Antibody Fv design against a DUF1844 domain-containing protein

The site on this target, a DUF1844 domain-containing protein from unclassified Planctomycetota, is a mostly helical surface where leucines and alanines lie among polar and charged side chains. The chemical problem is to fit that mixture closely enough to repay the cost of displacing water. All structures and outcomes here are computed predictions, untested by experiment.

Target sequence: MPQANFALFLSGLATEALIYLGEVENPLTKKKEKNLQRAKYSIDLLNIIEEKTKGNLSDQEKALLEQLLYDLRMRFVKASEK

Starting Fv: VH: QVQLVQSGAEVKKPGSSVKVSCKASGGSFRDSTFSWVRQAPGQGLEWMGWILVIISITNYAQKFQGRVIITADESSNTAYMELNSLKSEDTAVYYCAKTEESVLLAVVGYGDEDNEIWGQGTMVTVSS VL: DIVLTQTPLSLPVSLGDQASISCRSSQSLVDGYIISQLHWYLQKPGQSPKLLIYKISNRASGVPDRFSGSGSGTDFTLKISRVEAEDLGVYFCSQKYGYAGVTFGAGTKLELK

In silico complex, binder last:
């Protein structure tokens, strides 16, 4: 088990979002599935983390979170259009 | 065509440091992760760490924490690995490897590994 | 840390033989929030490692279809249906565990009898 850190914590939530966007295989079912409600919920959790950690992140941690949210929002929009 | 060219072989004394360079040509340096992997003579592969270039985030193997520094210079398209406090056990070939991927996919570990490329290796010999 | 155990460590073959290499992980490579990815590399004498199989069973570009990967859970296998001279070298399995890091097996040397 790797040592817990903020980047690893964020990677778990980002993975969950990707699973529900249908881009990553669900490890329990072994299938790609799309559930936009759950994807939105995972992205909303990251939004809450961004707000609650404001002013309390290193420059690298802040940049990571911003990049993750930007990419996930773009993928959510694309998935919603079809 | 994407290539990684590493700096030349080095002979070092115990207690000193080495900094190996890995120059990329082709592809997108900024949209890449660089890994450093070493191989002692007659031994297997040992991952040392990586850098996600666009945001300069690094992660190091616990064994090397505190001794290794991985950096990237976008102006020269070059990644670096510096290993400090060298011991004879650090004698190895040091490889860099690059994967072009987004921050999101790199962090979750679901990137496209099929674009991964390796440098030629740099022999570092540590002896008195 | 995850330990990858490869067997055998040395595999002598004749050209044209079928070869099979096992990689066993000390922990399941599936974790709910962290994706583990198993890969295979070939290192020919005097060369850098090269990706051969990624994500258990996908052949890298330019890899002949005589190479196949399979497995799940903790047990993974690389097979070569008909060994050619260019296939000789050391095979490593590798596990990438999300952002946390990479582990390699000790290697299996495929060599002529």
């Amino acid at each position: 088990m790797p040592q817990a850190n903020f980047a690893l914590f964020l990677s778990g939530l980002a993975t969950e979002a990707l699973i529900y966007l249908g881009e990553v295989e669900n490890p329990l079912t072994k299938k790609k599935e799309k559930n936009l409600q759950r994807a939105k919920y995972s992205i909303d959790l990251l939004n809450i983390i961004e707000e609650k950690t404001k002013g309390n992140l290193s420059d690298q941690e802040k940049a990571l979170l911003e990049q993750l949210l930007y990419d996930l929002r773009m993928r959510f929009v694309k998935a919603s259009e079809k | 065509q994407v290539q990684l060219v590493q700096s030349g072989a080095e002979v070092k004394k115990p207690g000193s440091s080495v900094k190996v360079s890995c120059k990329a040509s082709g592809g997108s340096f900024r949209d890449s992760t660089f890994s450093w992997v070493r191989q002692a003579p007659g031994q297997g592969l040992e991952w040392m760490g990586w850098i996600l270039v666009i945001i300069s985030i690094t992660n190091y193997a616990q064994k090397f924490q505190g001794r290794v520094i991985i950096t990237a210079d976008e102006s020269s398209n070059t990644a670096y690995m510096e290993l400090n406090s060298l011991k004879s056990e650090d004698t190895a070939v040091y490889y860099c490897a690059k994967t072009e991927e987004s921050v999101l996919l790199a962090v979750v570990g679901y990137g496209d590994e099929d674009n991964e490329i390796w440098g030629q290796g740099t022999m570092v010999t540590v002896s008195s | 840390d995850i330990v990858l155990t490869q067997t055998p460590l040395s595999l002598p073959v004749s050209l044209g033989d079928q070869a099979s290499i096992s990689c066993r992980s000390s922990q399941s490579l599936v974790d709910g929030y962290i994706i583990s990815q198993l890969h295979w590399y070939l290192q020919k004498p005097g060369q850098s490692p090269k990706l051969l199989i990624y994500k258990i069973s996908n052949r890298a570009s330019g890899v002949p279809d005589r190479f196949s990967g399979s497995g799940s859970g903790t047990d993974f296998t690389l097979k070569i249906s008909r060994v050619e001279a260019e296939d000789l070298g050391v095979y490593f399995c590798s596990q990438k565990y999300g952002y946390a890091g990479v582990t390699f097996g000790a290697g299996t040397k495929l060599e002529l009898k």

Binder residues are marked HC (heavy chain) or LC (light chain) and numbered sequentially along each chain. Unmarked residues belong to the target. Each variant is built on the running best, initially the starting Fv.

LC Y99F removes the hydroxyl from a CDR-L3 tyrosine that rests on target Ala7. The predicted verdict is essentially unchanged binding, and the swap is not kept. Phenylalanine holds the same contact, suggesting that the hydroxyl adds little.

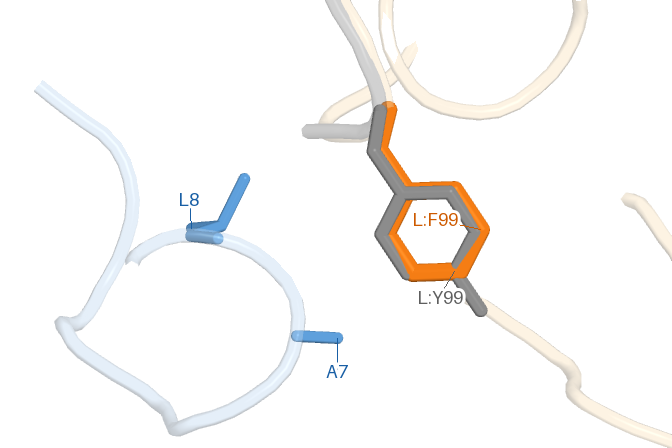
LC Y99F beside Ala7 and Leu8, with the old side chain gray, the new one orange and target residues blue. These views use one predicted model apiece and draw its polar contacts as dashes; the description keeps to bonds found in a majority of the models.

HC V107F enlarges a CDR-H3 valine that touches Ser11. Relative to the running best, this makes a poorer predicted binder. The ring also reaches Ala7, Leu10, Leu64 and Leu68, but HC Val108 loses Thr15 and Leu18, and LC Ile35 loses Thr15. Its bulk may lever these neighbors away.

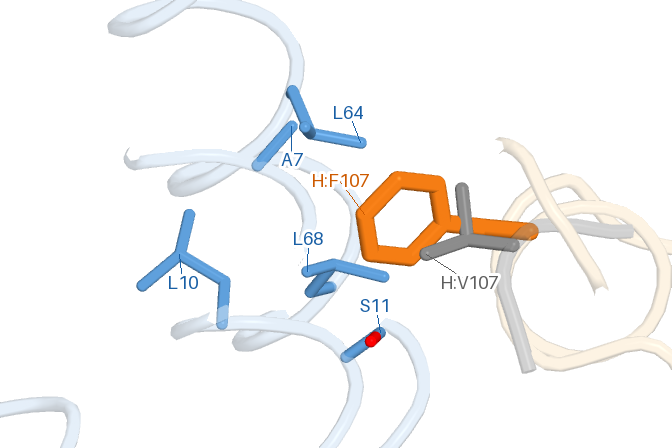
HC V107F among Ala7, Leu10, Ser11, Leu64 and Leu68.

HC Y110F in CDR-H3 comes with LC G32L and LC Y33F in CDR-L1. HC Tyr110 touches Val24, LC Tyr33 touches Gly12, and LC Gly32 has no steady partner. This variant is predicted to stick about as well as the running best and is set aside. HC Phe110 keeps Val24, LC Leu32 finds no partner, and LC Phe33 grazes Leu8. New packing elsewhere, on Ser11 and Leu8, may offset the loss of Gly12.

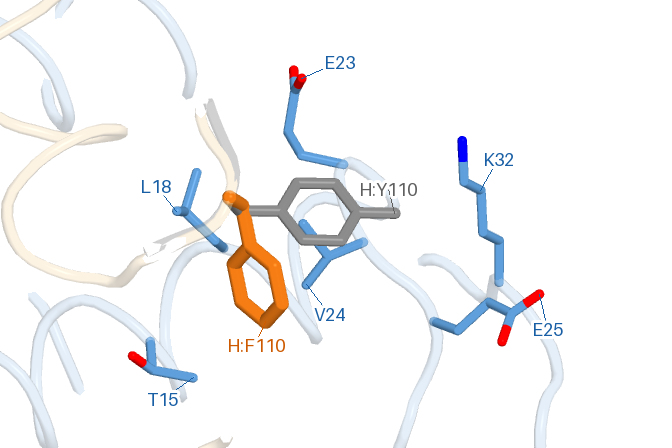
HC Y110F near Glu23, Val24 and Lys32.

HC L104K puts a charge in place of a CDR-H3 leucine nestled among Leu18, Leu68, Asp71, Leu72 and Arg75. It likely makes a far looser binder. No reliable bound arrangement emerges, so the new contacts are unknown, but burying a charge among leucines is plausibly costly.

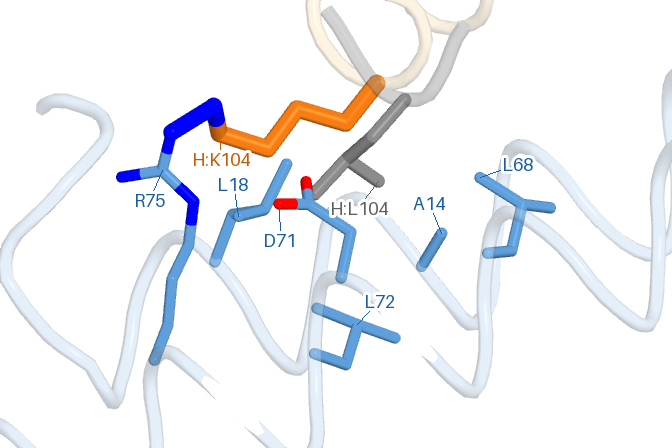
HC L104K with Leu18, Leu68, Asp71, Leu72 and Arg75.

HC L104K is next paired with HC L105W, which replaces a leucine that skims Leu18 and Arg75. With both swaps, the complex is expected to be far less stable. Its geometry is again uncertain, and tryptophan apparently cannot make up for the lysine.

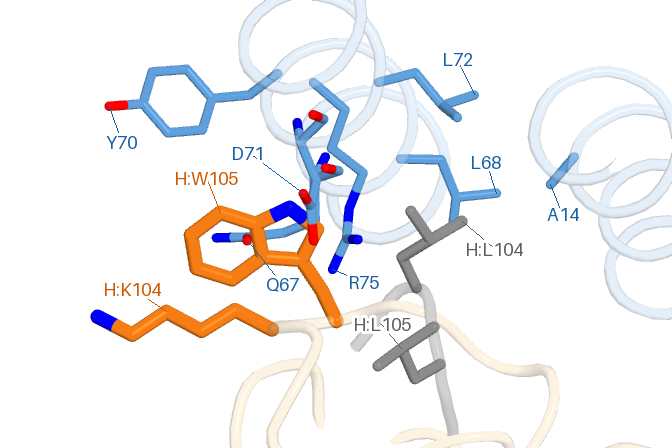
HC L104K and HC L105W laid onto the earlier design's pose, near Leu68, Asp71 and Arg75.

HC I57V shortens a CDR-H2 residue lying against Gln60 and Leu64, while LC I34G removes a CDR-L1 side chain that grazes Leu8. Predicted affinity is higher, and this becomes the running best. HC Val57 keeps Gln60, LC Gly34 brushes Thr15, and HC Ile55 gains Gln67. Backbone hydrogen bonds form from HC Thr58 to Gln60 and from HC Leu104 to Asp71. Less bulk may let the loops settle, though neither swap can be credited alone.

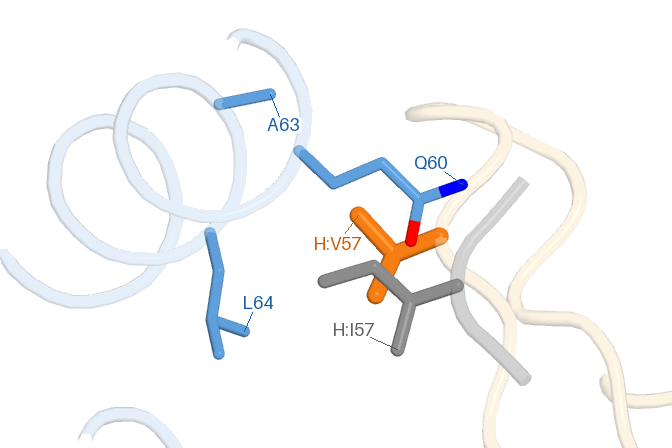
HC I57V beside Gln60, Ala63 and Leu64.

LC D31R reverses the charge of a CDR-L1 residue touching Met1. The computed verdict is improved binding, and the swap is kept. Arginine has no lasting partner, and contacts elsewhere with Met1, Pro2 and Ser11 disappear, so the contacts do not explain the gain.

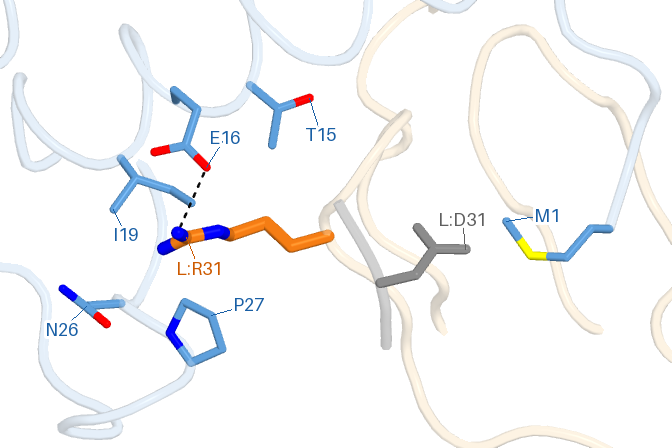
LC D31R with Met1, Glu16, Ile19 and Pro27.

HC I55V, LC R31Y and LC Y99F come together. HC Ile55 in CDR-H2 lies on Ala63, Leu64 and Gln67, LC Arg31 is unengaged, and LC Tyr99 now covers Ala7 and Leu8. The result is a better predicted binder, and all three carry forward. Each position's contacts stay the same, while HC Val57 gains Leu64 and backbone hydrogen bonds to Gln60 and Asp71 are lost. The source of the benefit is unclear.

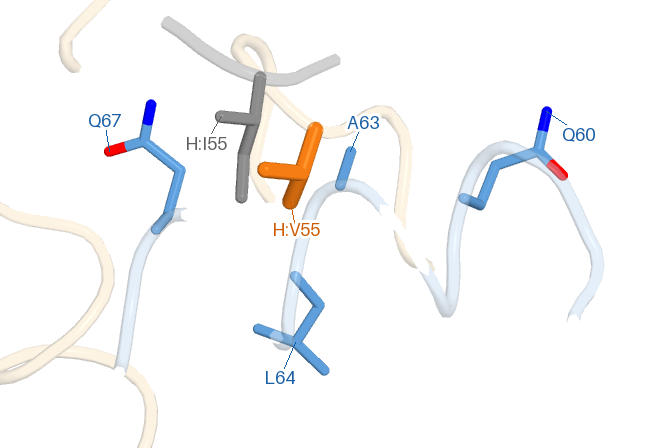
HC I55V against Ala63, Leu64 and Gln67.

HC V107L replaces the valine on Ser11, and LC Y33F alters a tyrosine that now touches Pro2 and Leu8 and makes a backbone hydrogen bond to Ser11. The variant is modelled to stick about as well as the running best and is not kept. Leucine adds Ala7, Leu10 and Leu68, whereas phenylalanine touches only Met1 and Pro2. A gain and a loss may cancel.

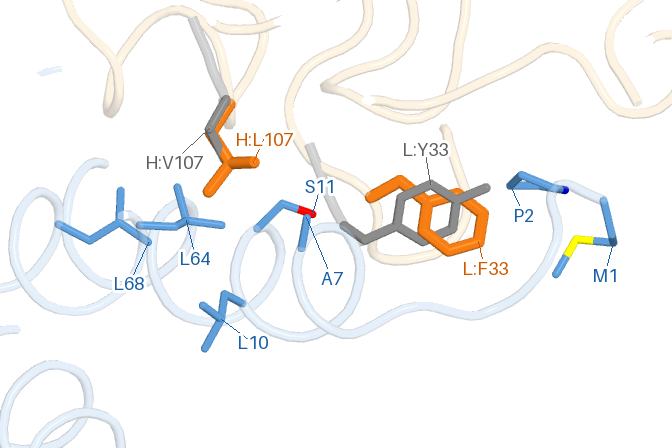
HC V107L and LC Y33F with Met1, Pro2, Ala7, Leu10, Ser11 and Leu68.

HC V107L, again replacing the valine on Ser11, is combined with HC I54K, at a CDR-H2 isoleucine that only brushes Gln67. The pair likely makes a tighter binder and becomes the running best. Leucine spans Ala7, Leu10, Ser11 and Leu68, and lysine takes over Gln67 from HC Val55. Leucine seems to fill space without the disruption caused by phenylalanine, but its share of the gain cannot be separated from the lysine's.

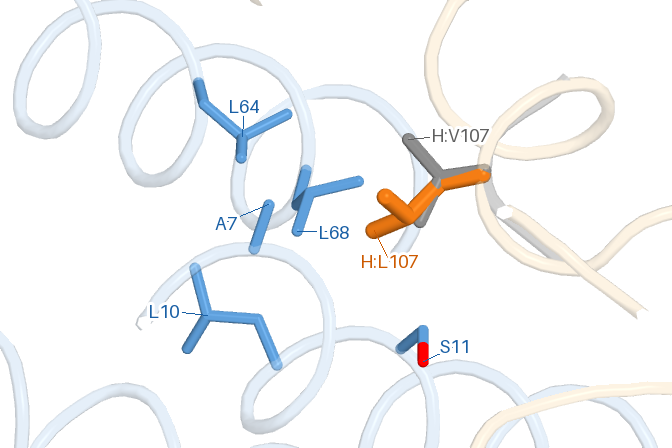
HC V107L among Ala7, Leu10, Ser11 and Leu68.

HC V108N puts an amide where a CDR-H3 valine sits on Ala14, Thr15 and Leu18. With this swap, the complex is predicted to be far less stable. Asparagine only grazes Thr15 and Leu18, HC Leu107 loses Leu10, and LC Ile35 loses Thr15 and Val24. This largely nonpolar patch probably offers an amide little in return for shedding water.

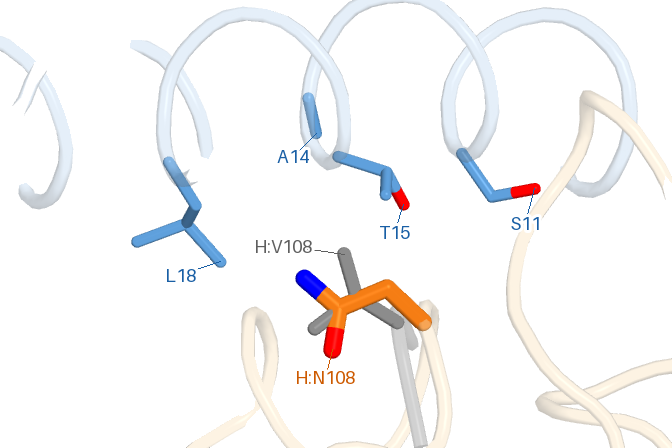
HC V108N beside Ala14, Thr15 and Leu18.

HC V108L enlarges that same valine, and HC S56G trims a CDR-H2 serine in slight contact with Gln60. Computed affinity is much lower. Glycine still skims Gln60 and leucine adds Ser11, but HC Leu104 loses Leu18, HC Leu107 loses Leu10, and LC Ile35 loses Val24. Crowding is a plausible cause, although glycine's flexibility could contribute.

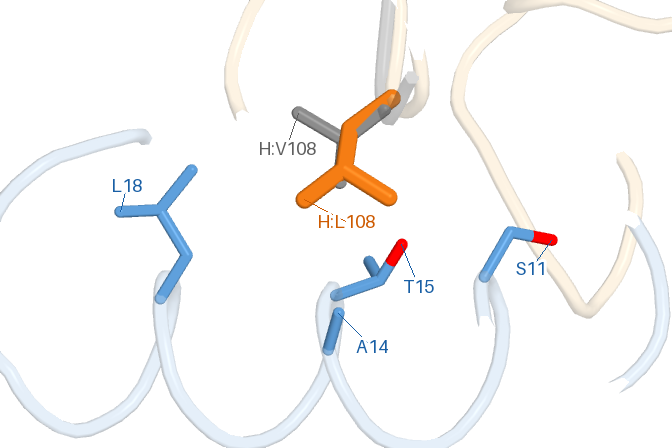
HC V108L beside Ser11, Ala14, Thr15 and Leu18.

HC L107E replaces the leucine on Ala7, Leu10, Ser11 and Leu68, while LC F99L replaces the ring on Ala7 and Leu8. The predicted verdict is greatly reduced binding. Glutamate hydrogen-bonds to the Ser11 backbone but gives up Ala7 and Leu10, and LC Leu99 merely grazes Leu64. CDR-H2 trades packing on Leu64 for hydrogen bonds to Gln60. The new polar contacts seem a poor exchange for nonpolar ones.

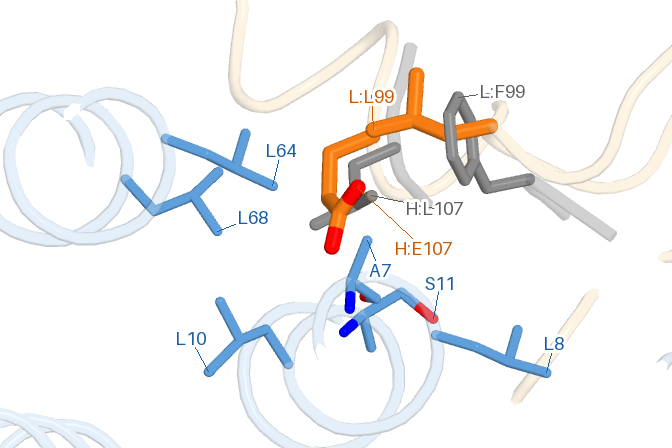
HC L107E and LC F99L with Ala7, Leu8, Leu10, Ser11 and Leu64.

HC V55I, HC V103M and HC L104E change, respectively, the valine on Ala63 and Leu64, a CDR-H3 valine on Gln67, and the leucine amid Leu18, Leu68 and Leu72. They make a far poorer predicted binder. Isoleucine trades Ala63 for Gln67, and methionine adds Leu64 and Leu68. Glutamate forms a salt bridge with Arg75 but loses Leu68 and Leu72 and sits near the like-charged Asp71. Given the lysine result, it is the likeliest cause, though not isolated here.

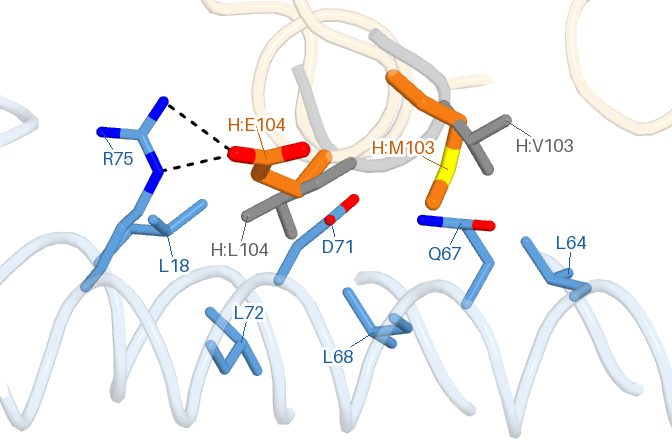
HC L104E and HC V103M near Gln67, Leu68, Asp71 and Arg75.

HC V55Y and HC V103L enlarge the valine on Ala63 and Leu64 and the one on Gln67. This variant is expected to stick far worse than the running best. Tyrosine hydrogen-bonds to Gln67 and leucine adds Leu64 and Leu68, yet HC Lys54 loses Gln67, HC Val57 loses Gln60, and HC Leu107 loses Leu10. The added bulk may spoil the surrounding fit.

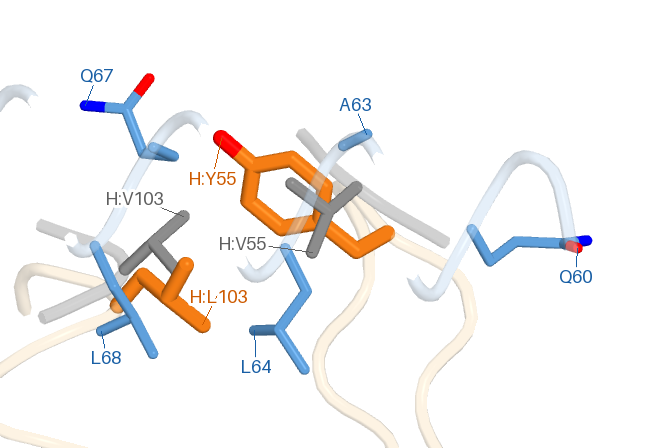
HC V55Y and HC V103L along Ala63, Leu64, Gln67 and Leu68.

LC G32S adds a small side chain to a glycine that now brushes Gly12. The binder is likely neither tighter nor looser, and the swap is not kept. Serine finds no steady partner, suggesting a peripheral position, though LC Asp1 loses its hydrogen bond to the Met1 backbone.

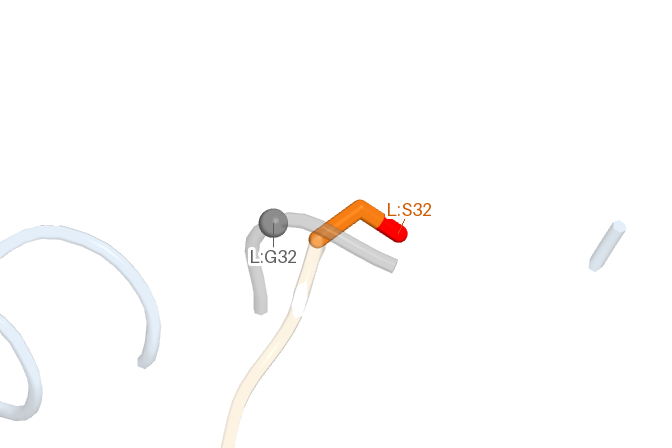
LC G32S, with no target residue close enough to draw.

The overall best design carries HC I54K, I55V, I57V and V107L with LC D31Y, I34G and Y99F. It is predicted to bind far better than the starting Fv, and its interface is modelled with confidence.

Final Fv: VH: QVQLVQSGAEVKKPGSSVKVSCKASGGSFRDSTFSWVRQAPGQGLEWMGWILVKVSVTNYAQKFQGRVIITADESSNTAYMELNSLKSEDTAVYYCAKTEESVLLALVGYGDEDNEIWGQGTMVTVSS VL: DIVLTQTPLSLPVSLGDQASISCRSSQSLVYGYGISQLHWYLQKPGQSPKLLIYKISNRASGVPDRFSGSGSGTDFTLKISRVEAEDLGVYFCSQKYGFAGVTFGAGTKLELK

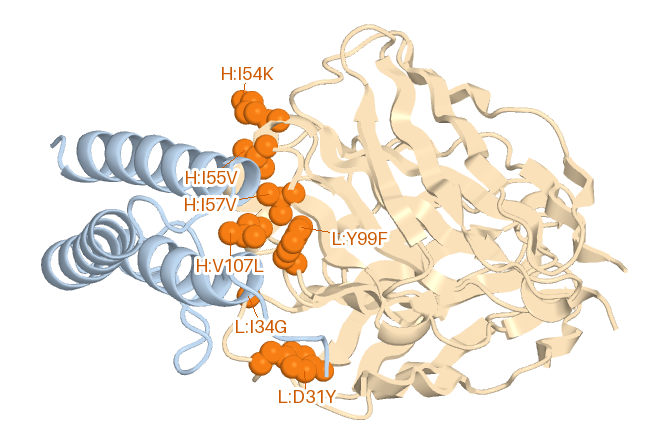
The final complex, with the target pale blue, the binder pale orange and side chains that differ from the start as orange spheres.

The predictions favor an aliphatic CDR-H3 core of the right size: HC Leu104 among Leu18, Leu68 and Leu72, HC Leu107 across Ala7, Leu10, Ser11 and Leu68, and HC Val108 on Ala14, Thr15 and Leu18. Beside it, they favor compact valines at HC 55, 57 and 103 along the stretch from Gln60 to Gln67, accompanied by HC Lys54. An aromatic ring at LC 99 suits Ala7 and Leu8, while LC Tyr33 and LC Ile35 supply further packing.

They disfavor charge at HC 104, phenylalanine at HC 107 and asparagine at HC 108. Combined swaps also caution against glutamate at HC 107 and extra bulk at HC 55, 103 or 108. A new hydrogen bond, salt bridge or longer reach seems not to pay when it unseats the nonpolar core.